# Designing a minibinder against Pyrobaculum Hsp20

How can a small protein grip both a greasy helix and a neighboring set of strands? The helical part of this site offers methionine, isoleucine, leucine and phenylalanine side chains, which need a close fit to exclude water. The strands add charged side chains and backbone groups, whose hydrogen bonds depend on precise geometry.

The target was the heat shock protein Hsp20 from Pyrobaculum, possibly a single domain of it, and the binder had 63 residues. All structures and binding changes described here were predicted by computation, not measured.

Target sequence: MEEIKKMIEELSRSFQKMVEDLKKEYRLSEEGEEVKVEIDMPGLEPSDIALSVTKDGTGIRAEGSRGDRRYSKFIRLPVKIDPSTVSALYRNGVLIITAKKVKEEEIRIPVRG

Starting binder sequence: QPIATVRIHIEFFDYKGNVVKVKNIRKEVPEKDVIDYVKGVQADTLRYTRDNSLSVIMDIIVS

Predicted structure:
């Protein structure tokens, strides 16, 4: 039992580290109707970066390489963004993506009488 | 074979810090299987957390 409890403590620490590593993939903040996504991709130039957004506005793909540095990230967003409003800035090793949120839509269904 | 009770409390948070899901697991397993059982729950939980862009805490008690 004591060996099992010690191993559980080790598993808990390893799990916590994996969760913390997930948090480091990107940072998201909101400002009014806009969202900002920050991705750490140090050691690149803006021209090294390929950025795209899924048509449904739920995913961001960011790729880039220079010398020995290689980044390939797909980020599933916790909010839906309007792809047509996306802009990006690379500064101080950070890719900064801003976009407007898409409001949840309702489709009106005609009722016939 | 000795039997252990594994209790796992899981809270999932959205990016704003709100609790969006809570799971409470209670399972009796042979002591020899406890570690593999916990690893399985951890793997499933991590996958769910990643797939839904959440964060998570997990508390494990074995008795």
């Amino acid at each position: 039992m004591e060996e099992i409890k010690k191993m559980i403590e080790e598993l808990s620490r390893s799990f916590q580290k994996m969760v913390e590593d997930l948090k480091k993939e990107y940072r998201l903040s909101e400002e009014g109707e806009e969202v900002k996504v920050e991705i750490d991709m140090p050691g690149l130039e803006p021209s090294d970066i390929a950025l795209s957004v899924t048509k449904d506005g739920t995913g961001i793909r960011a790729e880039g390489s220079r010398g020995d540095r290689r980044y390939s990230k797909f980020i599933r967003l916790p909010v839906k963004i309007d792809p047509s409003t996306v802009s990006a800035l690379y500064r101080n090793g950070v890719l900064i993506i801003t976009a407007k949120k898409v409001k949840e839509e309702e489709i009106r269904i005609p009722v016939r009488g | 074979q000795p039997i252990a009770t594994v209790r796992i409390h899981i809270e999932f948070f959205d990016y704003k810090g709100n609790v969006v899901k809570v799971k409470n697991i209670r399972k009796e397993v042979p002591e020899k299987d406890v570690i593999d059982y916990v690893k399985g729950v951890q793997a499933d939980t991590l996958r769910y957390t990643r797939d839904n862009s959440l964060s998570v805490i997990m508390d494990i008690i074995v008795s």

In the starting model, the binder's helix and third strand lay against the target's helical stretch from M1 to L22. Binder loop residues Y15 and S53 reached the region around target E30 and R76, respectively. Each variant was made from the best design so far and compared with it. Mutated positions always belong to the binder.

## 1. Position 46

The mutation L to I at position 46 left computed binding about the same. In the binder's helix, L46 had touched target F15, M18, V19 and L22, and I46 kept all but V19. Moving the branch closer to the backbone preserved the side chain's size and hydrophobicity, which probably made the exchange tolerable. The starting design remained the best design so far.

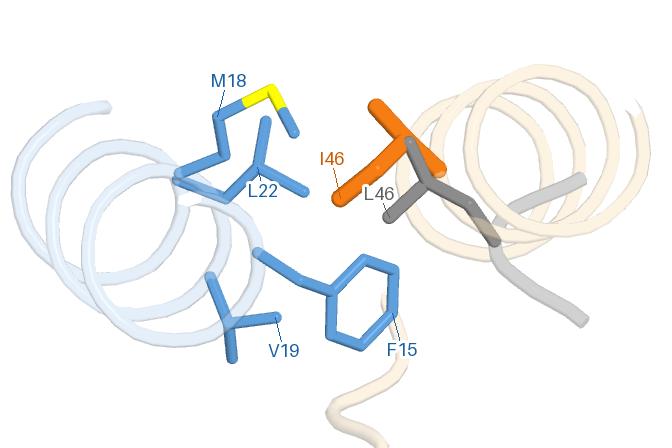
L to I at position 46 is shown with the old side chain in gray, the new one in orange, and target F15, M18, V19 and L22 in blue. Each close-up shows one of several predicted models, with close polar atoms joined by dashes; the description keeps to bonds found in a majority of the models.

## 2. Position 53

Changing S to T at position 53 made little difference to predicted binding. This loop serine had hydrogen-bonded to the backbone of target R76 and touched P78. Threonine, which also carries a hydroxyl, kept the bond and rested against target Y26 instead of P78. Binder N52 gained a hydrogen bond to R76, while binder Y15 lost target V79. Gains and losses apparently balanced, and the mutation was not kept.

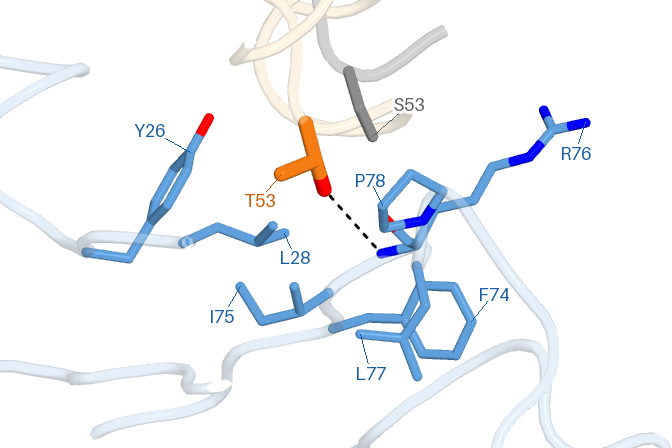
S to T at position 53 is shown with target Y26, R76, P78 and their neighbors.

## 3. Positions 31, 35, 50 and 53

This variant combined E to H at position 31, I to V at position 35, R to Q at position 50 and S to E at position 53. Computed binding went down.

Along the binder's helix, H31 still met target M1 and I4, and Q50 still met L22. The shorter V35 kept target M7 but lost I8 and L11. In the loop, E53 had no stable partner, giving up serine's bond to the target R76 backbone, and binder Y15 lost its bond to target E30. New contacts elsewhere, including binder F13 and I57 with target R76, apparently did not compensate. No single mutation could be blamed, and the set was dropped.

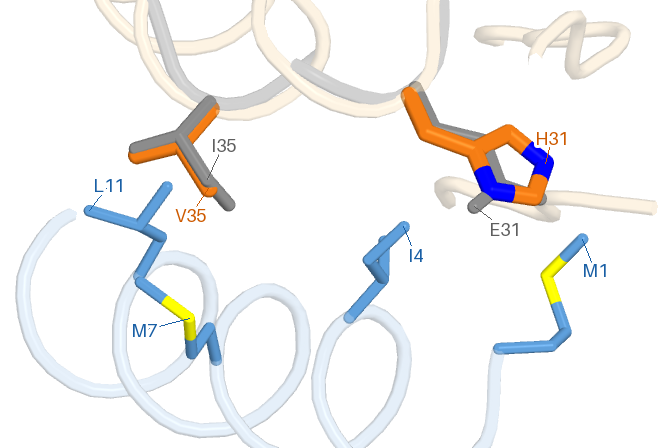
I to V at position 35 and E to H at position 31 are shown near target M1, I4, M7 and L11, with the old binder overlaid on the new pose.

## 4. Position 56

With V to A at position 56, predicted binding was essentially unchanged. Valine, on the binder's third strand, had sat against target F15 and V19, whereas alanine only grazed these and Q16. Losing hydrophobic contact at so little cost suggested that this position contributed modestly. The starting design stayed in place.

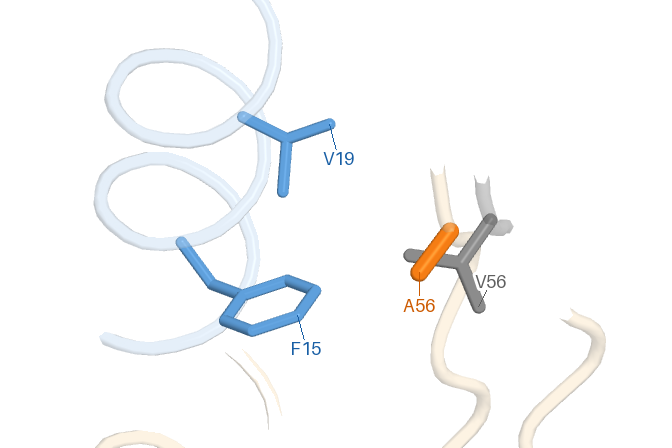
V to A at position 56 is shown beside target F15 and V19.

## 5. Positions 31, 35, 49 and 50

The next variant carried E to R at position 31, I to V at position 35, T to I at position 49 and R to Q at position 50. Together, these helix mutations were predicted to improve binding.

R31 kept target M1 and I4, and both I49 and Q50 touched target L22, as their predecessors had. V35 again held only target M7, while binder V34 picked up I8. Binder Y15 gained target S29 but lost V79, binder S53 shifted its packing from target P78 to R76, and binder L46 lost target L22.

Isoleucine at position 49 may have suited the nonpolar surface better than threonine, but no variant isolated it. Since V35 and Q50 also appeared in variant 3, the opposite outcomes presumably arose at positions 31, 49 or 53. This variant became the best design so far.

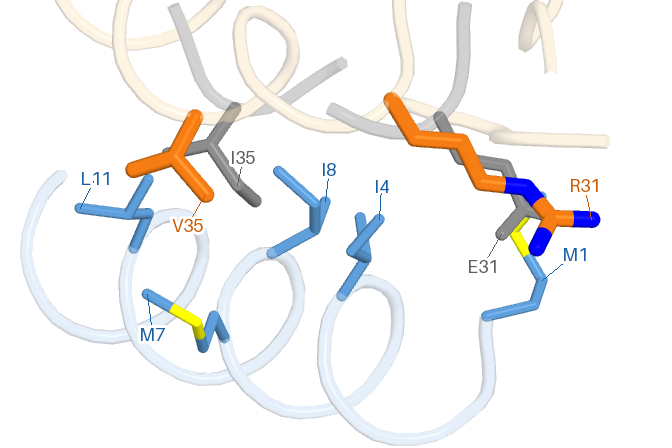
I to V at position 35 and E to R at position 31 are shown with target M1, I4, M7, I8 and L11.

## 6. Position 46

Replacing L with P at position 46 was predicted to destabilize the complex severely. Leucine had been touching target F15 and M18, and proline retained only M18. Proline also lacks the amide hydrogen that a helix uses for internal bonding, so strain in the binder's helix probably compounded the lost packing. Leucine stayed.

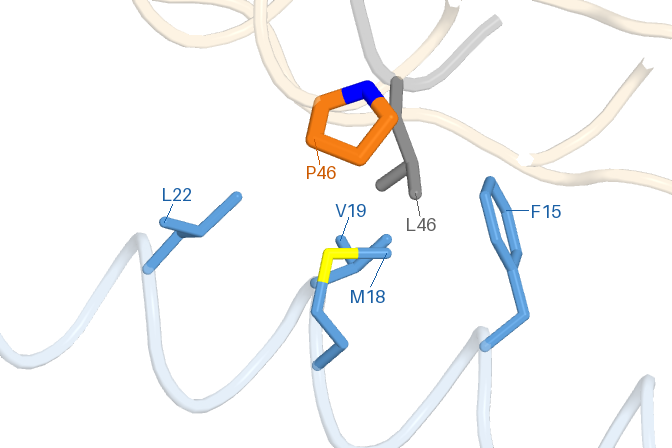
L to P at position 46 is shown against target F15, M18, V19 and L22.

## 7. Position 53

Computed binding fell with S to D at position 53. Aspartate formed a hydrogen bond to target Y26 but gave up serine's packing and backbone bond with target R76. Binder Y15 also lost target L28, S29 and its bond to E30. A carboxylate might seem a natural partner for arginine, but it cannot donate a hydrogen bond as a hydroxyl can, which may explain the rearrangement. The mutation was discarded.

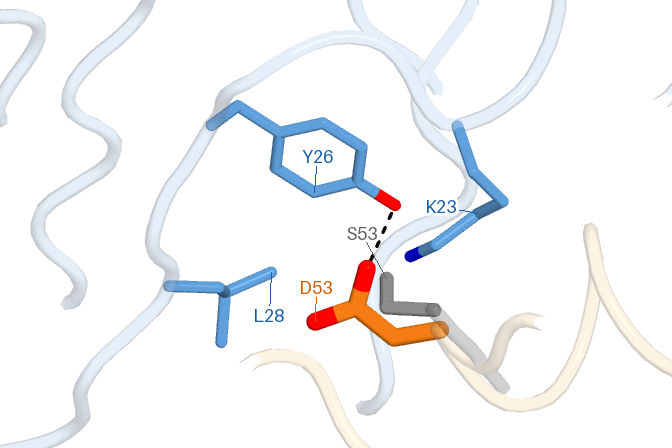
S to D at position 53 is shown near target K23, Y26 and L28, with the old binder overlaid on the new pose.

## 8. Positions 27, 50, 53 and 56

The combination of K to A at position 27, Q to R at position 50, S to G at position 53 and V to A at position 56 was expected to hurt binding.

Position 27, on the binder's second strand, had no lasting target contact before or after, and R50 touched target L22 as glutamine had. G53 lost the bond to the target R76 backbone, and A56 only skimmed target F15 and V19. Because A56 alone had been tolerated in the starting design, the missing hydroxyl was a plausible cause, though not an isolated one. None of these mutations was kept.

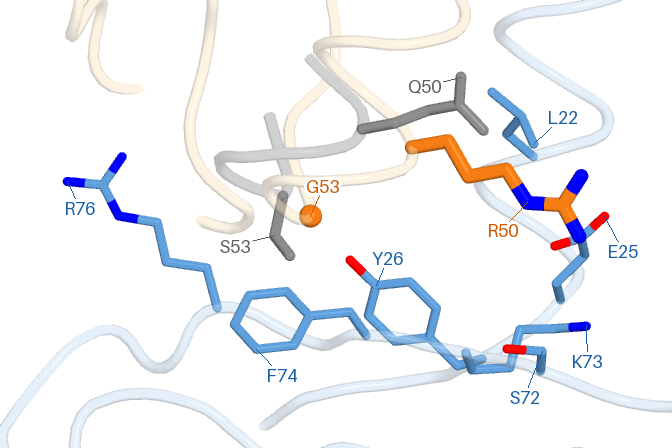
S to G at position 53 and Q to R at position 50 are shown with target residues including L22, Y26, F74 and R76.

## 9. Positions 15, 38, 46 and 50

Here Y to N at position 15, V to L at position 38, L to F at position 46 and Q to V at position 50 came together. They were predicted to impair binding greatly.

The variant could not be placed reliably on the target, so its contacts were unknown. The original binder residues had spanned the site: Y15 near target E30, V38 on I8 and L11, L46 on F15 and M18, and Q50 on L22. Losing the tyrosine ring or crowding the helix face could each have contributed. The best design so far was unchanged.

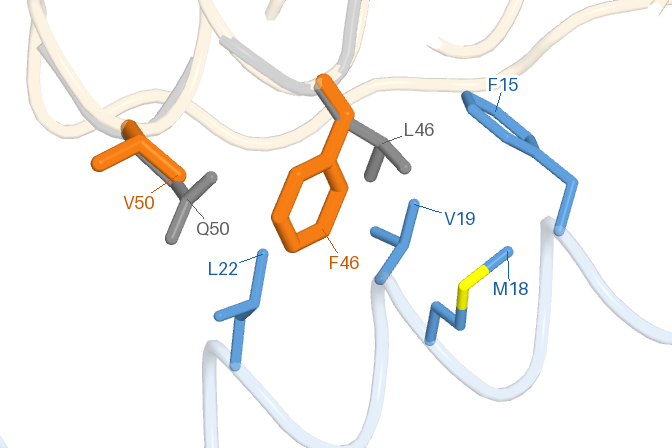
L to F at position 46 and Q to V at position 50 are shown near target F15, M18, V19 and L22, with the variant overlaid on the earlier design's pose.

## 10. Position 15

On its own, Y to K at position 15 sent computed binding sharply down. The loop tyrosine had lain against target L28, S29, E30 and P78 and hydrogen-bonded to E30. Lysine found no steady partner, despite its charge being opposite to that of E30, and binder S53 lost its hold on target R76. The broad ring and its hydroxyl therefore seemed to anchor this end of the interface. Tyrosine was retained.

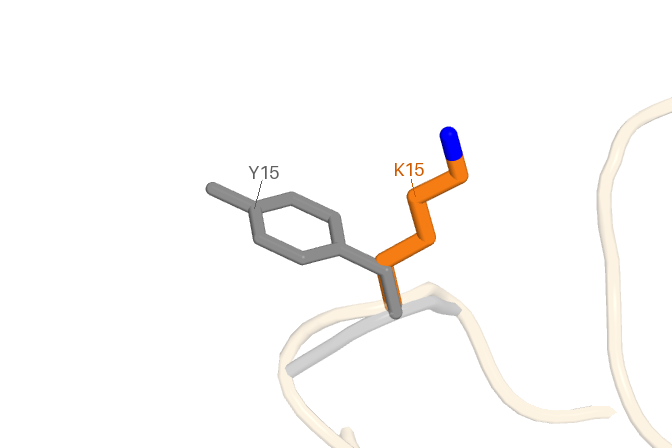
Y to K at position 15 is shown with the old binder overlaid on the new pose and no target residue close enough to be drawn.

## 11. Position 52

The mutation N to A at position 52 was predicted to impair binding. At the end of the binder's helix, both residues only brushed target R76, and binder S53 even gained a hydrogen bond to target Y26. The contacts did not explain the result. Asparagine stayed.

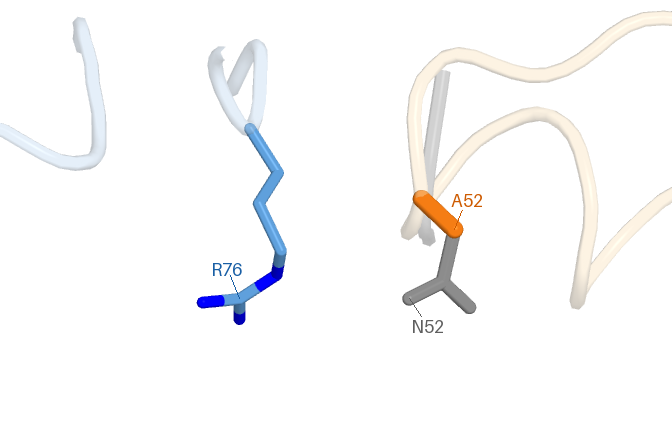
N to A at position 52 is shown beside target R76.

## 12. Position 42

Computed binding went down with Q to A at position 42. From the binder's helix, glutamine had touched target L11 and F15 and hydrogen-bonded to the L11 backbone. Alanine kept only F15. Glutamine can lay its methylene groups against nonpolar neighbors while its amide reaches a backbone partner, and losing that dual role probably caused the decline. The mutation was not adopted.

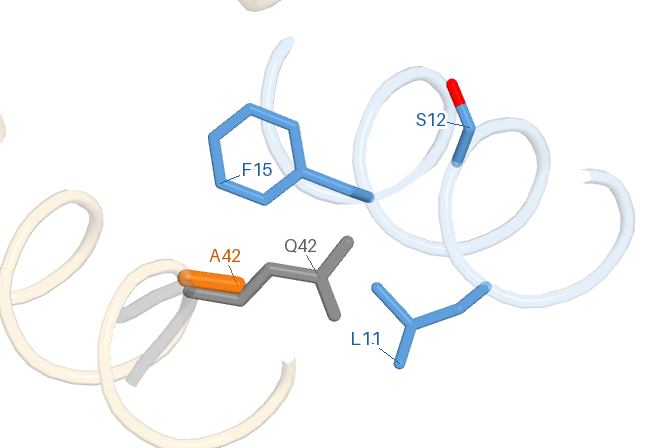
Q to A at position 42 is shown with target L11, S12 and F15.

## 13. Position 53

S to T at position 53, now made in the background of variant 5, was predicted to stabilize the complex. Threonine preserved serine's packing and backbone bond with target R76 and added contact with target Y26 and I75. Its extra methyl group plausibly supplied packing while the hydroxyl kept its role. In variant 2, the same mutation had not packed against I75 or R76, so its value seemed to depend on the surrounding design. This variant became the best design so far.

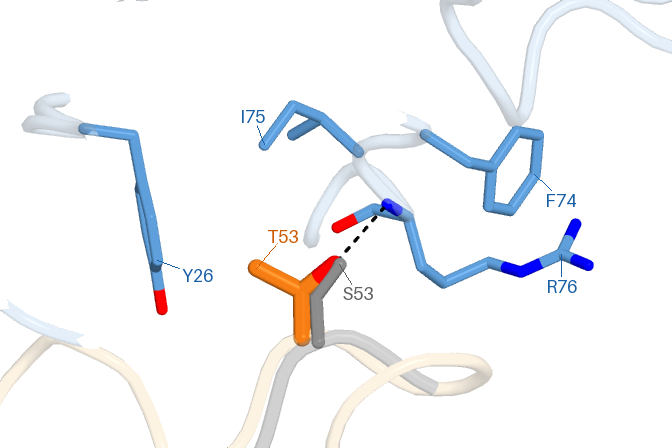
S to T at position 53 is shown among target Y26, F74, I75 and R76.

## 14. Position 46

When L to I at position 46 was made in this newer background, computed binding went up. Isoleucine kept target F15 and M18 and reached L22, a contact missing from this position since variant 5. In variant 1, leucine had already touched L22, which may be why the exchange gained nothing then. I46 was carried forward into the new best design so far.

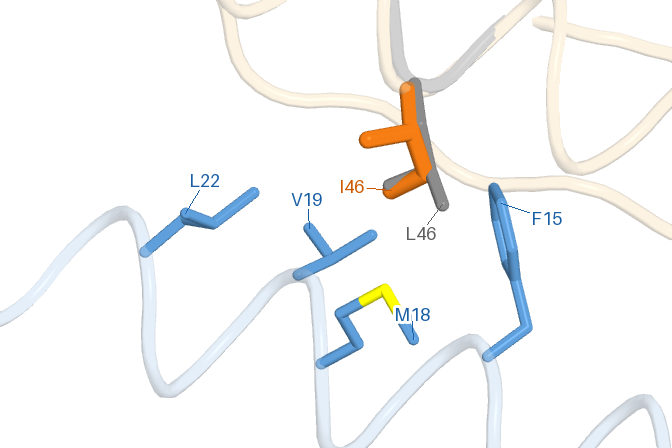
L to I at position 46 is shown facing target F15, M18, V19 and L22.

## 15. Position 51

Changing D to E at position 51 left predicted binding roughly level. Near the end of the binder's helix, D51 had made a backbone hydrogen bond with target R76. The longer glutamate had only glancing contact with target F74 and R76, suggesting that this particular bond mattered little. Aspartate was kept.

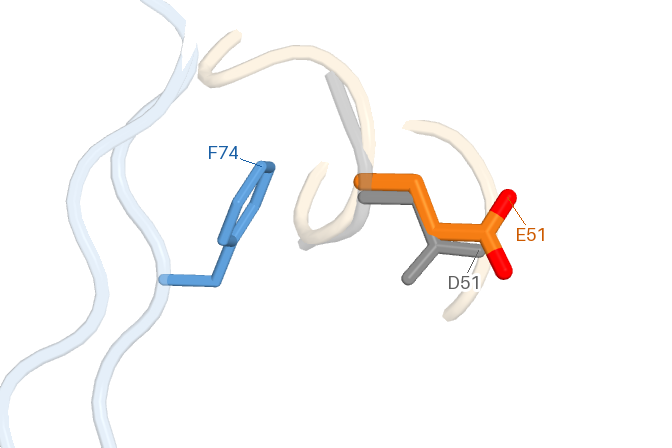
D to E at position 51 is shown next to target F74.

## 16. Position 42

Q to W at position 42 was expected to hurt binding. Tryptophan kept target L11 and F15 and extended to S14 and M18, but the hydrogen bond to the L11 backbone disappeared. Binder V38 also lost target L11. Both a smaller and a larger replacement had thus lost the bond and lowered computed binding, suggesting that glutamine's amide mattered more than added contact area. Glutamine stayed.

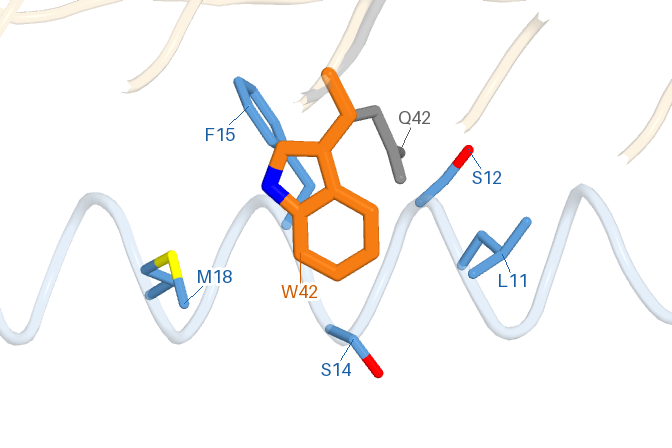
Q to W at position 42 is shown with target L11, S12, S14, F15 and M18.

## 17. Positions 31, 38, 56 and 58

This variant joined R to K at position 31, V to L at position 38, V to A at position 56 and M to I at position 58. The set was predicted to destabilize the complex.

On the binder's helix, K31 loosened the contact with target M1 and I4, L38 kept target I8 but lost L11, and the unchanged V34 lost target I4 and I8. On the third strand, A56 traded packing against target F15 and V19 for a backbone hydrogen bond with Q16, while I58 still touched F15. Binder V62 gained target I8, but packing looked thinner overall, which may explain the result. No mutation could be singled out, and the set was dropped.

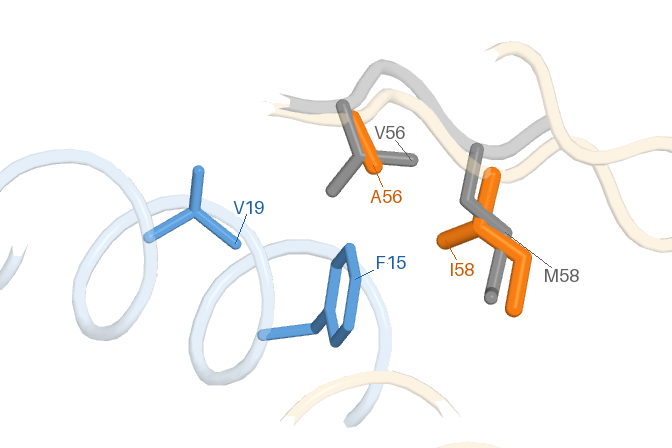
V to A at position 56 and M to I at position 58 are shown beside target F15 and V19.

## The resulting design

Variant 14 was the best design overall. It differed from the start by R31, V35, I46, I49, Q50 and T53. Its computed binding was far better than the starting design's, and its interface was predicted with confidence.

Final binder sequence: QPIATVRIHIEFFDYKGNVVKVKNIRKEVPRKDVVDYVKGVQADTIRYIQDNTLSVIMDIIVS

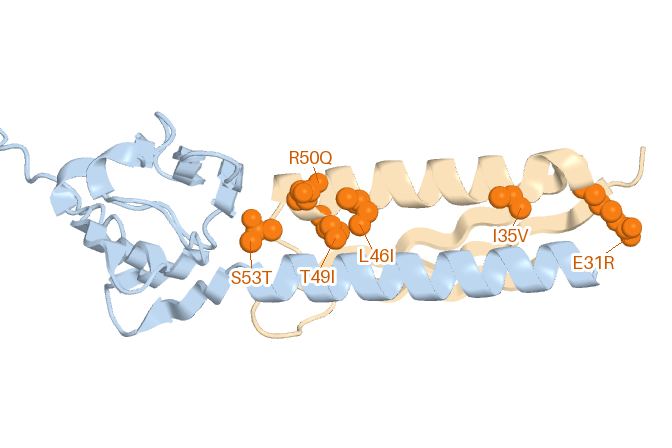
The whole final complex is shown with the target in pale blue, the binder in pale orange, and side chains that differ from the start as orange spheres.

## What this target wants from a binder

The predictions favored continuous, closely fitted coverage of the target's hydrophobic helical surface. Binder R31, V34, V35 and V38 covered the stretch from target M1 to L11, while I46, I49 and Q50 covered F15 to L22. Binder V56, M58 and I60 added packing from the third strand. Position 46 favored a branched aliphatic residue, with isoleucine ahead in the later background. R31, V35, I49 and Q50 were supported only as a group.

The models also favored side chains that combined packing with a hydrogen bond. These were tyrosine at binder position 15 for target L28, E30 and P78, glutamine at position 42 for the target L11 backbone, and threonine at position 53 for the target R76 backbone and nearby Y26 and I75. Asparagine was preferred to alanine at position 52 for reasons that remained unclear.

The predictions argued against proline at binder position 46, alanine or tryptophan at position 42, lysine at position 15 and aspartate at position 53. Neither extra bulk nor a nearby opposite charge was enough to improve computed binding when it came at the cost of a well-placed hydrogen bond.